Target, a DUF35 domain-containing protein from Erysipelotrichaceae: MKRYTKNNHPVQKCHATVIGTSEQSYTPVPGYEPSRPLYEIQFETPDGPISFEVSRFAFPLLESGMKGELVWQGPDIISFEPWIQ

Starting nanobody (VHH): QVQLQESGGGLVQAGGSLRLSCTTSGFTSSIILISWFRQAPGEEREFVGAIMWSGRVIDYADSVEGRFTISRDNAKNTFYLQMNSLKTEDTAVYYCARLVAVRADGLRSPNFDVWGQGTQVTVSS

Here is the predicted structure of the unmutated complex.
């Protein structure tokens, strides 16, 4: 009988390019708290495009065209270190 | 061996102006931005503002917006903090710091890998 082992998400690294950024938020009524903005960054990688939700603190630091080292684990971005142009 | 050095601090009367400099030196393979922070006696370190390597200013603290301007020189080895309309509450040690990687918590102090030694700014009434 084979024992089934749950998959773990390994830490992955690759060279990537930021190819898209998006922010969506909604404020339905004056005085009502707005919905939390969704910040998303799309990267081009050797295995095709991949997207991550990022925090409001990280989002302004990422611009389309940046190239560098992307590190992630499963659905979560860990870091992006851009190279000198 | 990357180093940051602040200069230009001193004593100035309220309403006056002062320009701080942050000079970078040493070997580096990347840089995202330079940020200015300040710390008054008995207070926590406070974000002042940041400028991307591209030249885009990211943000200013509300307390300084409209009065302080961050810029860089063409050689990209010196960053400036121009402080106008100074108030006594601007009295603090001012630091510059470097960020090389984007992490989940962004511009928080622990994410900056190099800090200057600081320069004192004192604003008298």
């Amino acid at each position: 009988m084979k024992r089934y082992t749950k998959n773990n998400h390994p830490v992955q690294k690759c060279h990537a390019t930021v190819i898209g950024t998006s922010e969506q938020s909604y404020t339905p009524v004056p005085g009502y708290e707005p919905s939390r903005p969704l910040y998303e960054i799309q990267f081009e990688t050797p295995d095709g495009p991949i997207s991550f939700e990022v925090s409001r603190f990280a989002f302004p630091l990422l611009e389309s065209g940046m190239k560098g080292e992307l590190v992630w684990q499963g659905p979560d971005i860990i870091s992006f270190e851009p190279w000198i142009q | 061996q990357v180093q940051l050095q602040e200069s230009g601090g001193g004593l100035v009367q309220a309403g006056g102006s002062l320009r701080l400099s942050c000079t970078t030196s040493g070997f580096t393979s990347s840089i995202i931005l330079i940020s200015w922070f300040r710390q008054a006696p008995g207070e926590e370190r406070e974000f002042v503002g940041a400028i991307m390597w591209s030249g885009r200013v990211i943000d200013y603290a509300d307390s300084v917006e409209g009065r302080f301007t961050i810029s860089r020189d063409n050689a990209k080895n010196t960053f400036y903090l121009q402080m106008n309309s100074l108030k006594t509450e601007d009295t603090a040690v001012y630091y510059c710091a470097r960020l090389v990687a984007v992490r989940a918590d962004g511009l928080r102090s622990p994410n900056f890998d190099v800090w200057g030694q600081g320069t004192q700014v004192t604003v008298s009434s």

The site on the target combined a largely hydrophobic stretch of loop and helix (Ser55, Phe57, Ala58, Pro60, Leu61, Leu62 and Glu63) with strand residues (Met66 and Ile77 through Pro82) and the loop residue Ile84. Numbering is sequential along each chain and follows no antibody scheme. All structures and binding outcomes here were computed, and none was measured. Each trial was made from, and compared with, the best design so far, called the parent sequence.

The first trial made the change G106M in the binder's CDR3. The starting design had no reliable placement on the target, so Gly106 had no assignable contacts. Predicted affinity was lower. The methionine variant could not be placed either, which left no structural explanation.

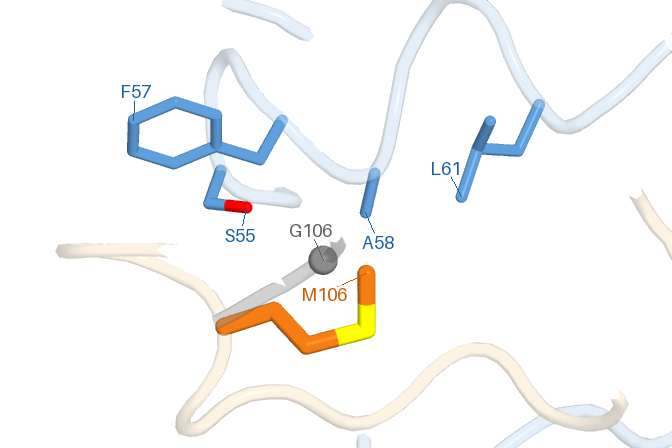
G106M near target Ser55, Phe57, Ala58 and Leu61, with the old residue in gray, the new one in orange and the target's residues in blue. Each close-up shows one of several predicted models, with close polar atoms joined by dashes; the description keeps to bonds found in a majority of the models.

R56Q/G106L removed a positive charge from CDR2 and put leucine at the same CDR3 position, again with the old residues' partners unknown. The pair lowered predicted affinity. The binding mode remained uncertain, and the loss could not be assigned to either change.

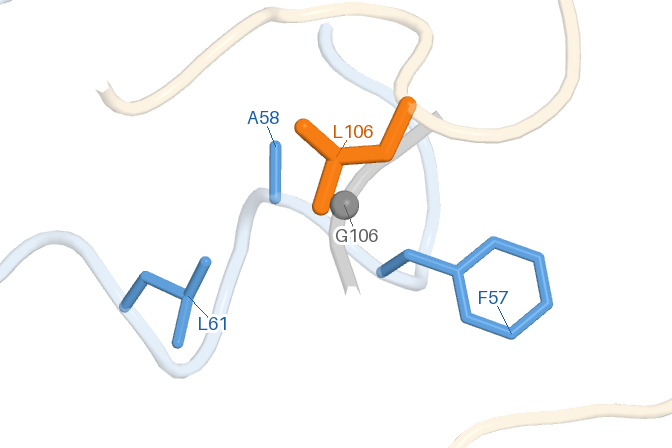
G106L beside target Phe57, Ala58 and Leu61.

I32L exchanged a CDR1 isoleucine, whose contacts were likewise undefined, for its isomer. Predicted affinity was much higher, and this became the parent sequence. The nanobody now took a well-defined position, with Leu32 against target Pro82. Leucine branches one carbon farther from the backbone than isoleucine, which may have let it fit the proline ring more comfortably.

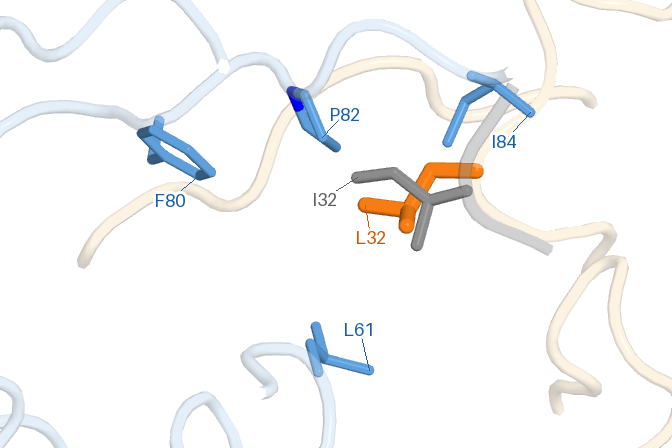
I32L with target Leu61, Phe80, Pro82 and Ile84.

V100N/V102P replaced two CDR3 valines. Val100 only grazed target Glu81 and Pro82, whereas Val102 nestled among target Ala58, Leu61 and Leu62 and shared a backbone hydrogen bond with target Phe80. The variant had far lower predicted affinity and no dependable pose. Proline lacks an amide hydrogen and restricts the backbone, so it could have disrupted the pairing with Phe80, although the asparagine may also have contributed.

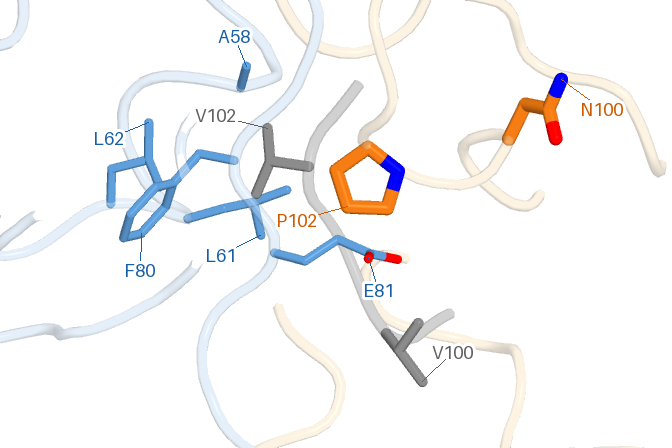
V100N/V102P with target Ala58, Leu61, Leu62, Phe80 and Glu81.

V100A shortened the binder valine that lay at the edge of target Glu81 and Pro82. Predicted affinity was essentially unchanged, and the parent sequence was kept. Alanine brushed the same residues, suggesting that valine's extra methyl groups added little to the interface.

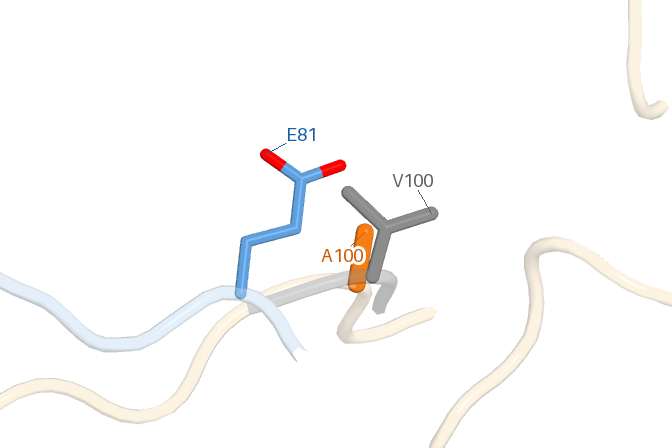
V100A next to target Glu81.

L107F put an aromatic ring in place of a CDR3 leucine that had only marginal contact with target Phe57. This gave higher predicted affinity and was carried forward alongside I32L. Phe107 lay against target Phe57 and Leu61, and its backbone hydrogen-bonded to that of Phe57. The broad ring probably covered this hydrophobic surface better than leucine and settled the loop close enough for the backbones to pair.

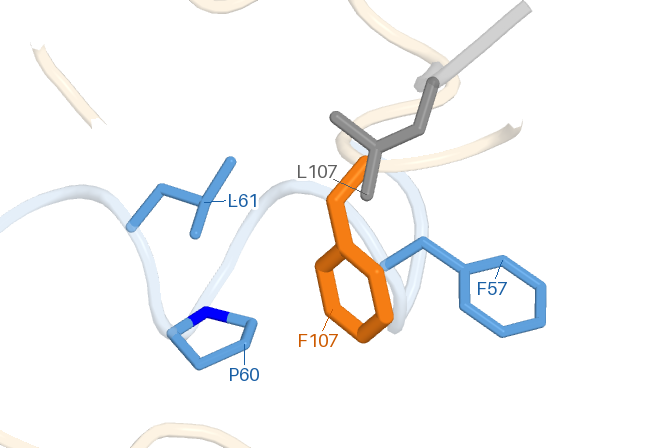
L107F with target Phe57, Pro60 and Leu61.

V100N/V102F changed binder Val100, still loosely beside target Glu81 and Pro82, and binder Val102, seated on target Ala58, Leu61 and Leu62 and bonded to the Phe80 backbone. Predicted affinity fell steeply, and the complex could no longer be modelled with confidence. Phenylalanine may have been too large for the valine's space. However, V100N was shared with the proline variant and never tried alone, so it could have contributed to both losses.

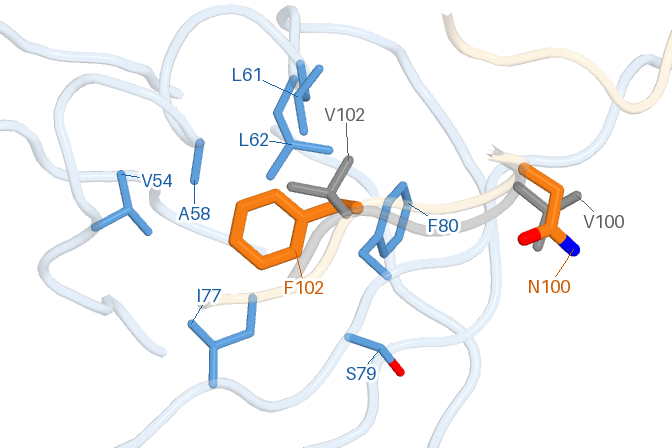
V100N/V102F among target Val54, Ala58, Leu61, Leu62, Ile77, Ser79 and Phe80.

V102L/F107Y added a carbon to the binder valine that contacted target Ala58, Leu61, Leu62 and Phe80, and a hydroxyl to the ring resting on target Phe57 and Leu61. The result was much lower predicted affinity. Leu102 kept the Phe80 hydrogen bond and its packing with Ala58 and Leu62, but lost Leu61. Tyr107 still met Phe57 and Leu61, without the backbone bond. The added bulk may have shifted the loop, though this trial could not separate the two changes.

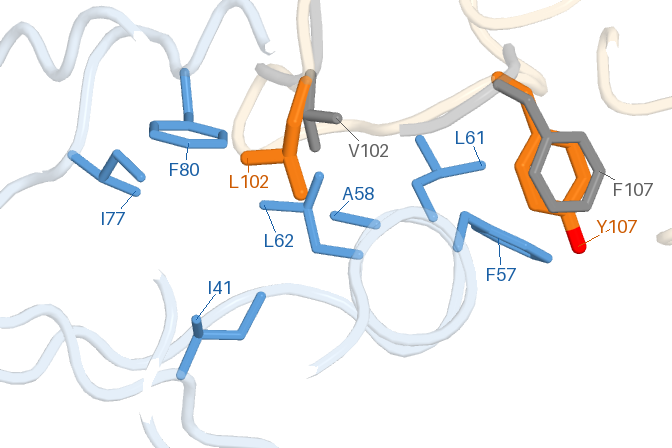
V102L/F107Y among target Ile41, Phe57, Ala58, Leu61, Leu62, Ile77 and Phe80.

L32I restored the original CDR1 residue where leucine had been resting on target Pro82. Predicted affinity was lower. Ile32 made no lasting contact with the target, and binder Ala104 lost its backbone pairing with target Ser55, although binder Leu33 gained contact with target Leu61. Together with I32L, this suggested that shape mattered at position 32, since the two isomers are similarly hydrophobic.

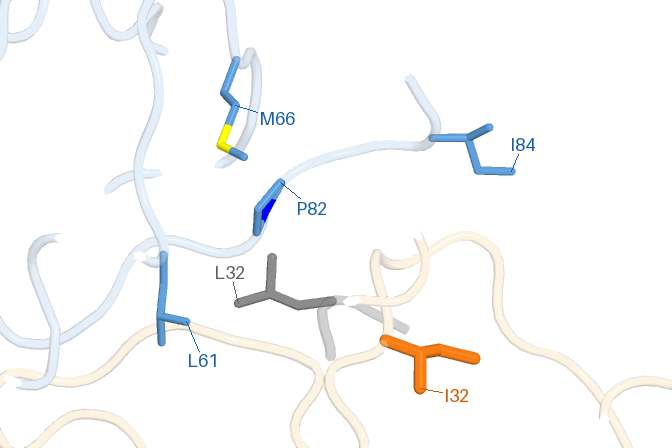
L32I with target Leu61, Met66, Pro82 and Ile84.

V102L was then tried alone, replacing the binder valine that sat among target Ala58, Leu61 and Leu62 and paired with the Phe80 backbone. Predicted affinity dropped sharply, and no trustworthy pose emerged. Leucine was therefore enough to cause a large loss without F107Y. A likely reason is that valine's short, beta-branched side chain both fitted the space and favored the extended backbone suited to pairing with a strand.

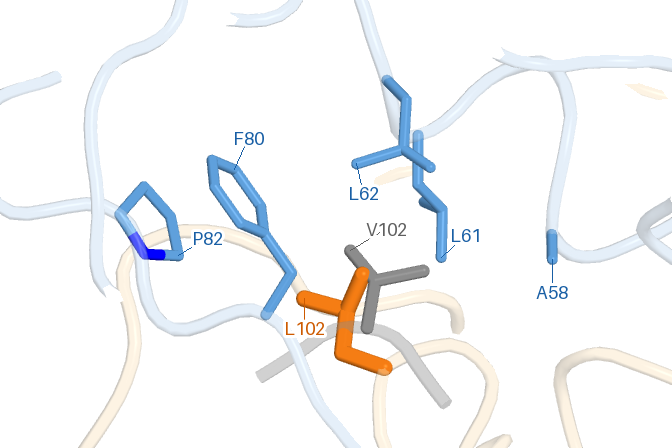
V102L with target Ala58, Leu61, Leu62, Phe80 and Pro82.

G106S added a small polar side chain where the binder's glycine skimmed target Ser55, Phe57, Ala58 and Leu61. Predicted affinity was far lower, and the nanobody's placement became uncertain. The loop may have passed too close to the target to admit a side chain, or needed backbone angles that glycine adopts most easily. Either would fit the earlier losses in variants carrying methionine or leucine here.

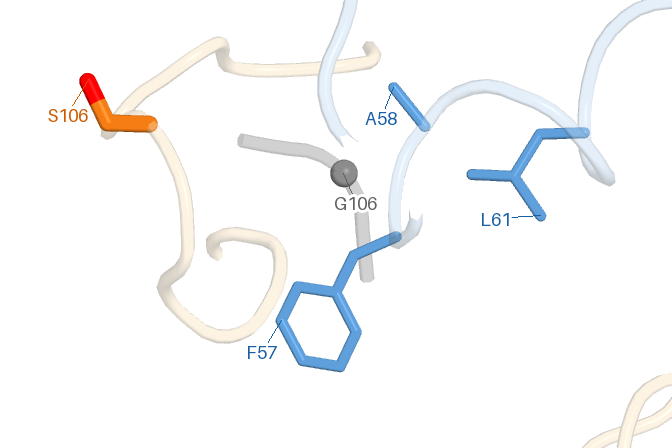
G106S laid onto the parent sequence's pose, with target Phe57, Ala58 and Leu61.

R103I put a branched hydrophobic residue in place of a CDR3 arginine that lightly touched target Ala58, Ile78 and Ser79. Predicted affinity came out much lower. Ile103 kept faint contact with Ala58 and Ile78. Binder Ala104 lost its backbone bond to target Ser55, while binder Leu33 picked up target Leu61. The arginine's sparse contacts did not explain so large a loss; it may have supported the loop's shape.

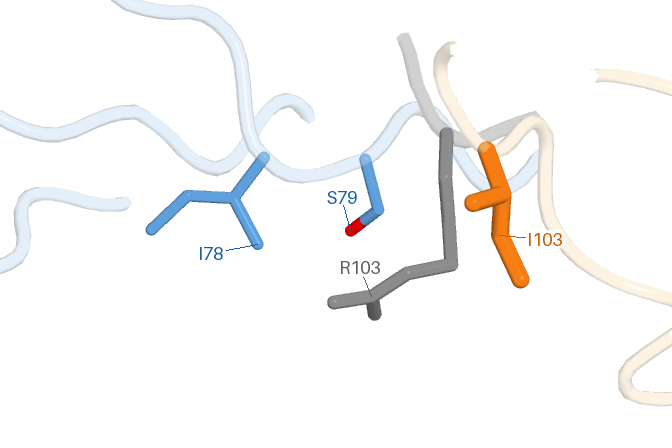
R103I beside target Ile78 and Ser79.

R108W replaced the CDR3 arginine that lay against target Phe57. The change lowered predicted affinity considerably. Tryptophan also lay against Phe57, and binder Leu33 gained contact with target Leu61, so the contacts offered no clear cause. Arginine's charge or flexibility may have mattered, as a guanidinium group can interact favorably with an aromatic face.

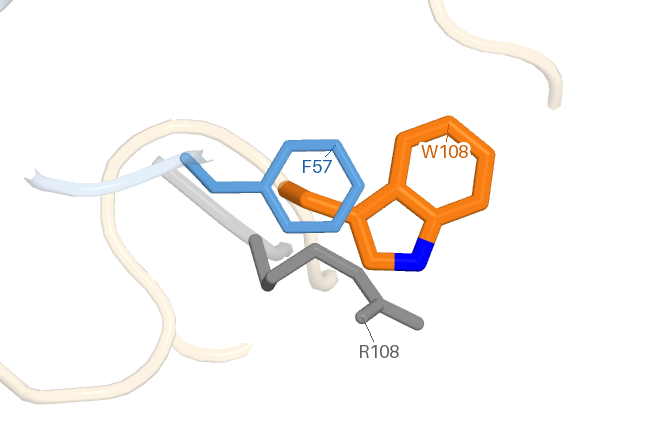
R108W next to target Phe57.

V100A/A101V swapped the order of two CDR3 neighbors. Val100 had glancing contact with target Glu81 and Pro82, and Ala101 pressed against Glu81. Predicted affinity was higher, and both changes entered the parent sequence. The two positions kept their partners, but binder Leu33 and Leu99 now met target Leu61 in place of binder Ile58, and binder Ala104 lost its bond to the target's Ser55 backbone. Since V100A alone had been neutral in an earlier parent sequence, the gain plausibly came from Val101 or the combination, perhaps through repacking around Leu61.

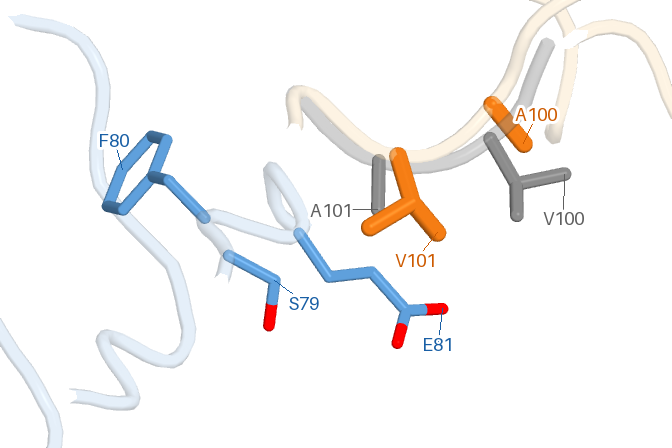
V100A/A101V with target Ser79, Phe80 and Glu81.

D105L/R108W made two charged CDR3 positions hydrophobic. Asp105 had grazed target Ser55 and Phe57, and Arg108 had leaned on Phe57. Predicted affinity was markedly lower. Leu105 only brushed Phe57, Trp108 found no stable partner, and binder Leu99 came away from target Leu61. R108W had already been costly alone and could account for the loss, so the effect of D105L remained unknown.

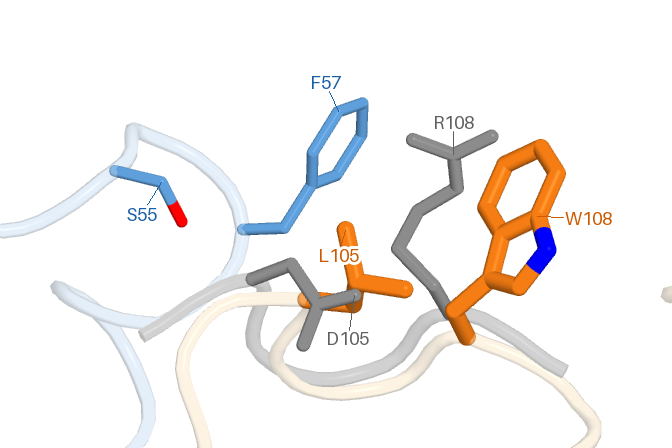
D105L/R108W with target Ser55 and Phe57.

R103V substituted a short hydrophobic side chain for the binder arginine at the fringe of target Ala58, Ile78 and Ser79. A large fall in predicted affinity followed. Valine preserved those light contacts, while binder Leu99 lost target Leu61. Both replacements tried here were uncharged and beta-branched, so either the missing charge or an altered loop conformation could have been responsible.

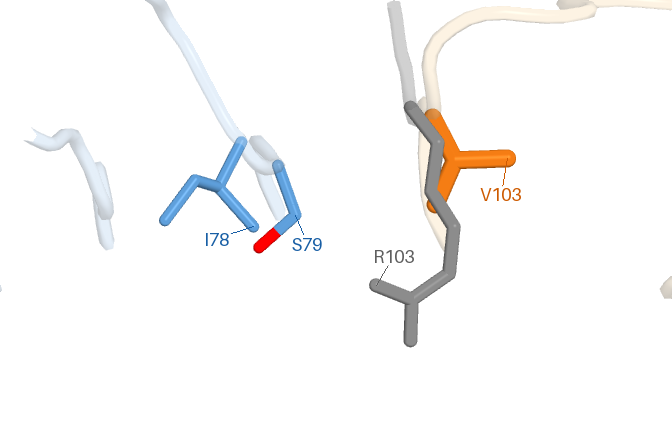
R103V beside target Ile78 and Ser79.

V102L/F107Y was applied to the parent sequence that now carried V100A/A101V. Binder Val102 contacted target Ala58, Leu61 and Leu62, and binder Phe107 covered target Phe57, Pro60 and Leu61, with backbone bonds to Phe80 and Phe57 respectively. Predicted affinity was lower, and the parent sequence was retained. Both bonds survived, and Leu102 added packing against Phe80, but Tyr107 lost Pro60, and binder Ile58 replaced binder Leu99 on target Leu61. The preserved bonds may explain why the penalty was milder than this pair's earlier one.

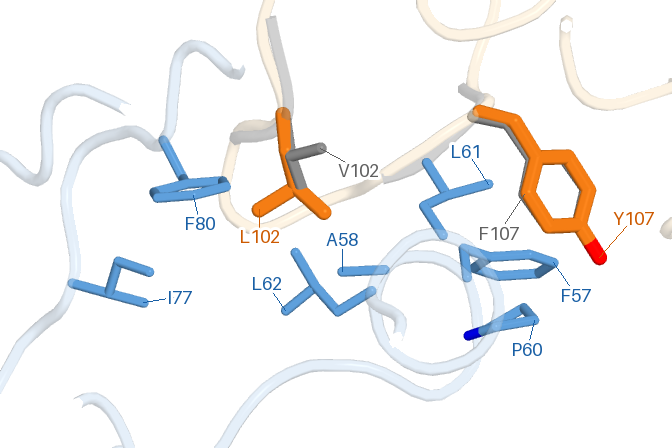
V102L/F107Y among target Phe57, Ala58, Pro60, Leu61, Leu62, Ile77 and Phe80.

The best design overall carried I32L/V100A/A101V/L107F, with a confidently modelled interface and much higher predicted affinity than the start.

Final sequence: QVQLQESGGGLVQAGGSLRLSCTTSGFTSSILLISWFRQAPGEEREFVGAIMWSGRVIDYADSVEGRFTISRDNAKNTFYLQMNSLKTEDTAVYYCARLAVVRADGFRSPNFDVWGQGTQVTVSS

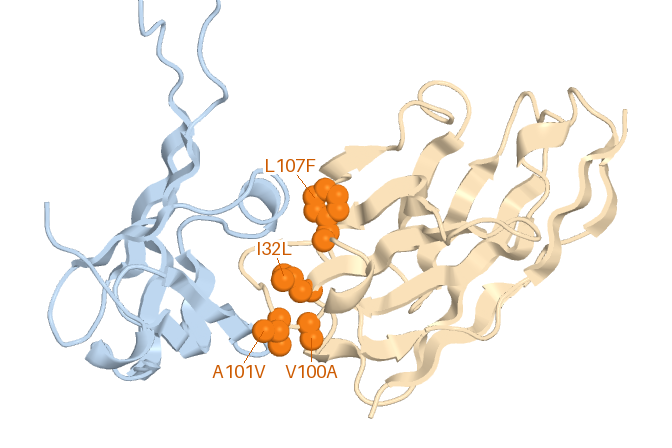
The whole final complex, with the target in pale blue, the binder in pale orange and the side chains that differ from the start as orange spheres.

The predictions favored a binder that surrounded target Leu61 with hydrophobic side chains and paired its CDR3 backbone with target Phe57 and Phe80. Binder Val102 and Phe107 did both jobs, with a compact branched side chain preferred at 102 and a plain aromatic ring at 107. Binder Leu33, Met52 and Leu99 completed the packing around Leu61. Leucine suited position 32, against target Pro82, and alanine at 100 with valine at 101 suited the stretch beside target Glu81.

Other contacts in the final model were never tested individually. Binder Phe27 and Ser29 met target Ile84, binder Ile58 rested on target Pro60, and the backbone of binder Ala104 hydrogen-bonded to target Ser55, apparently through the serine side chain. Binder Arg56 bonded to the target's Pro60 backbone and formed a salt bridge with target Glu63.

The predictions also favored keeping glycine at binder position 106 and arginine at 103 and 108, even though Gly106 and Arg103 hardly touched the target. They argued against isoleucine at 32, leucine at 102 and the hydrophobic replacements tried for either arginine. Proline or phenylalanine at 102, asparagine at 100, leucine at 105, tyrosine at 107 and glutamine at 56 appeared only in unfavorable pairs, so the case against each was weaker. Although the site was largely hydrophobic, added hydrophobic bulk usually lowered predicted affinity, and seemed to help only where it suited the shape of the loop.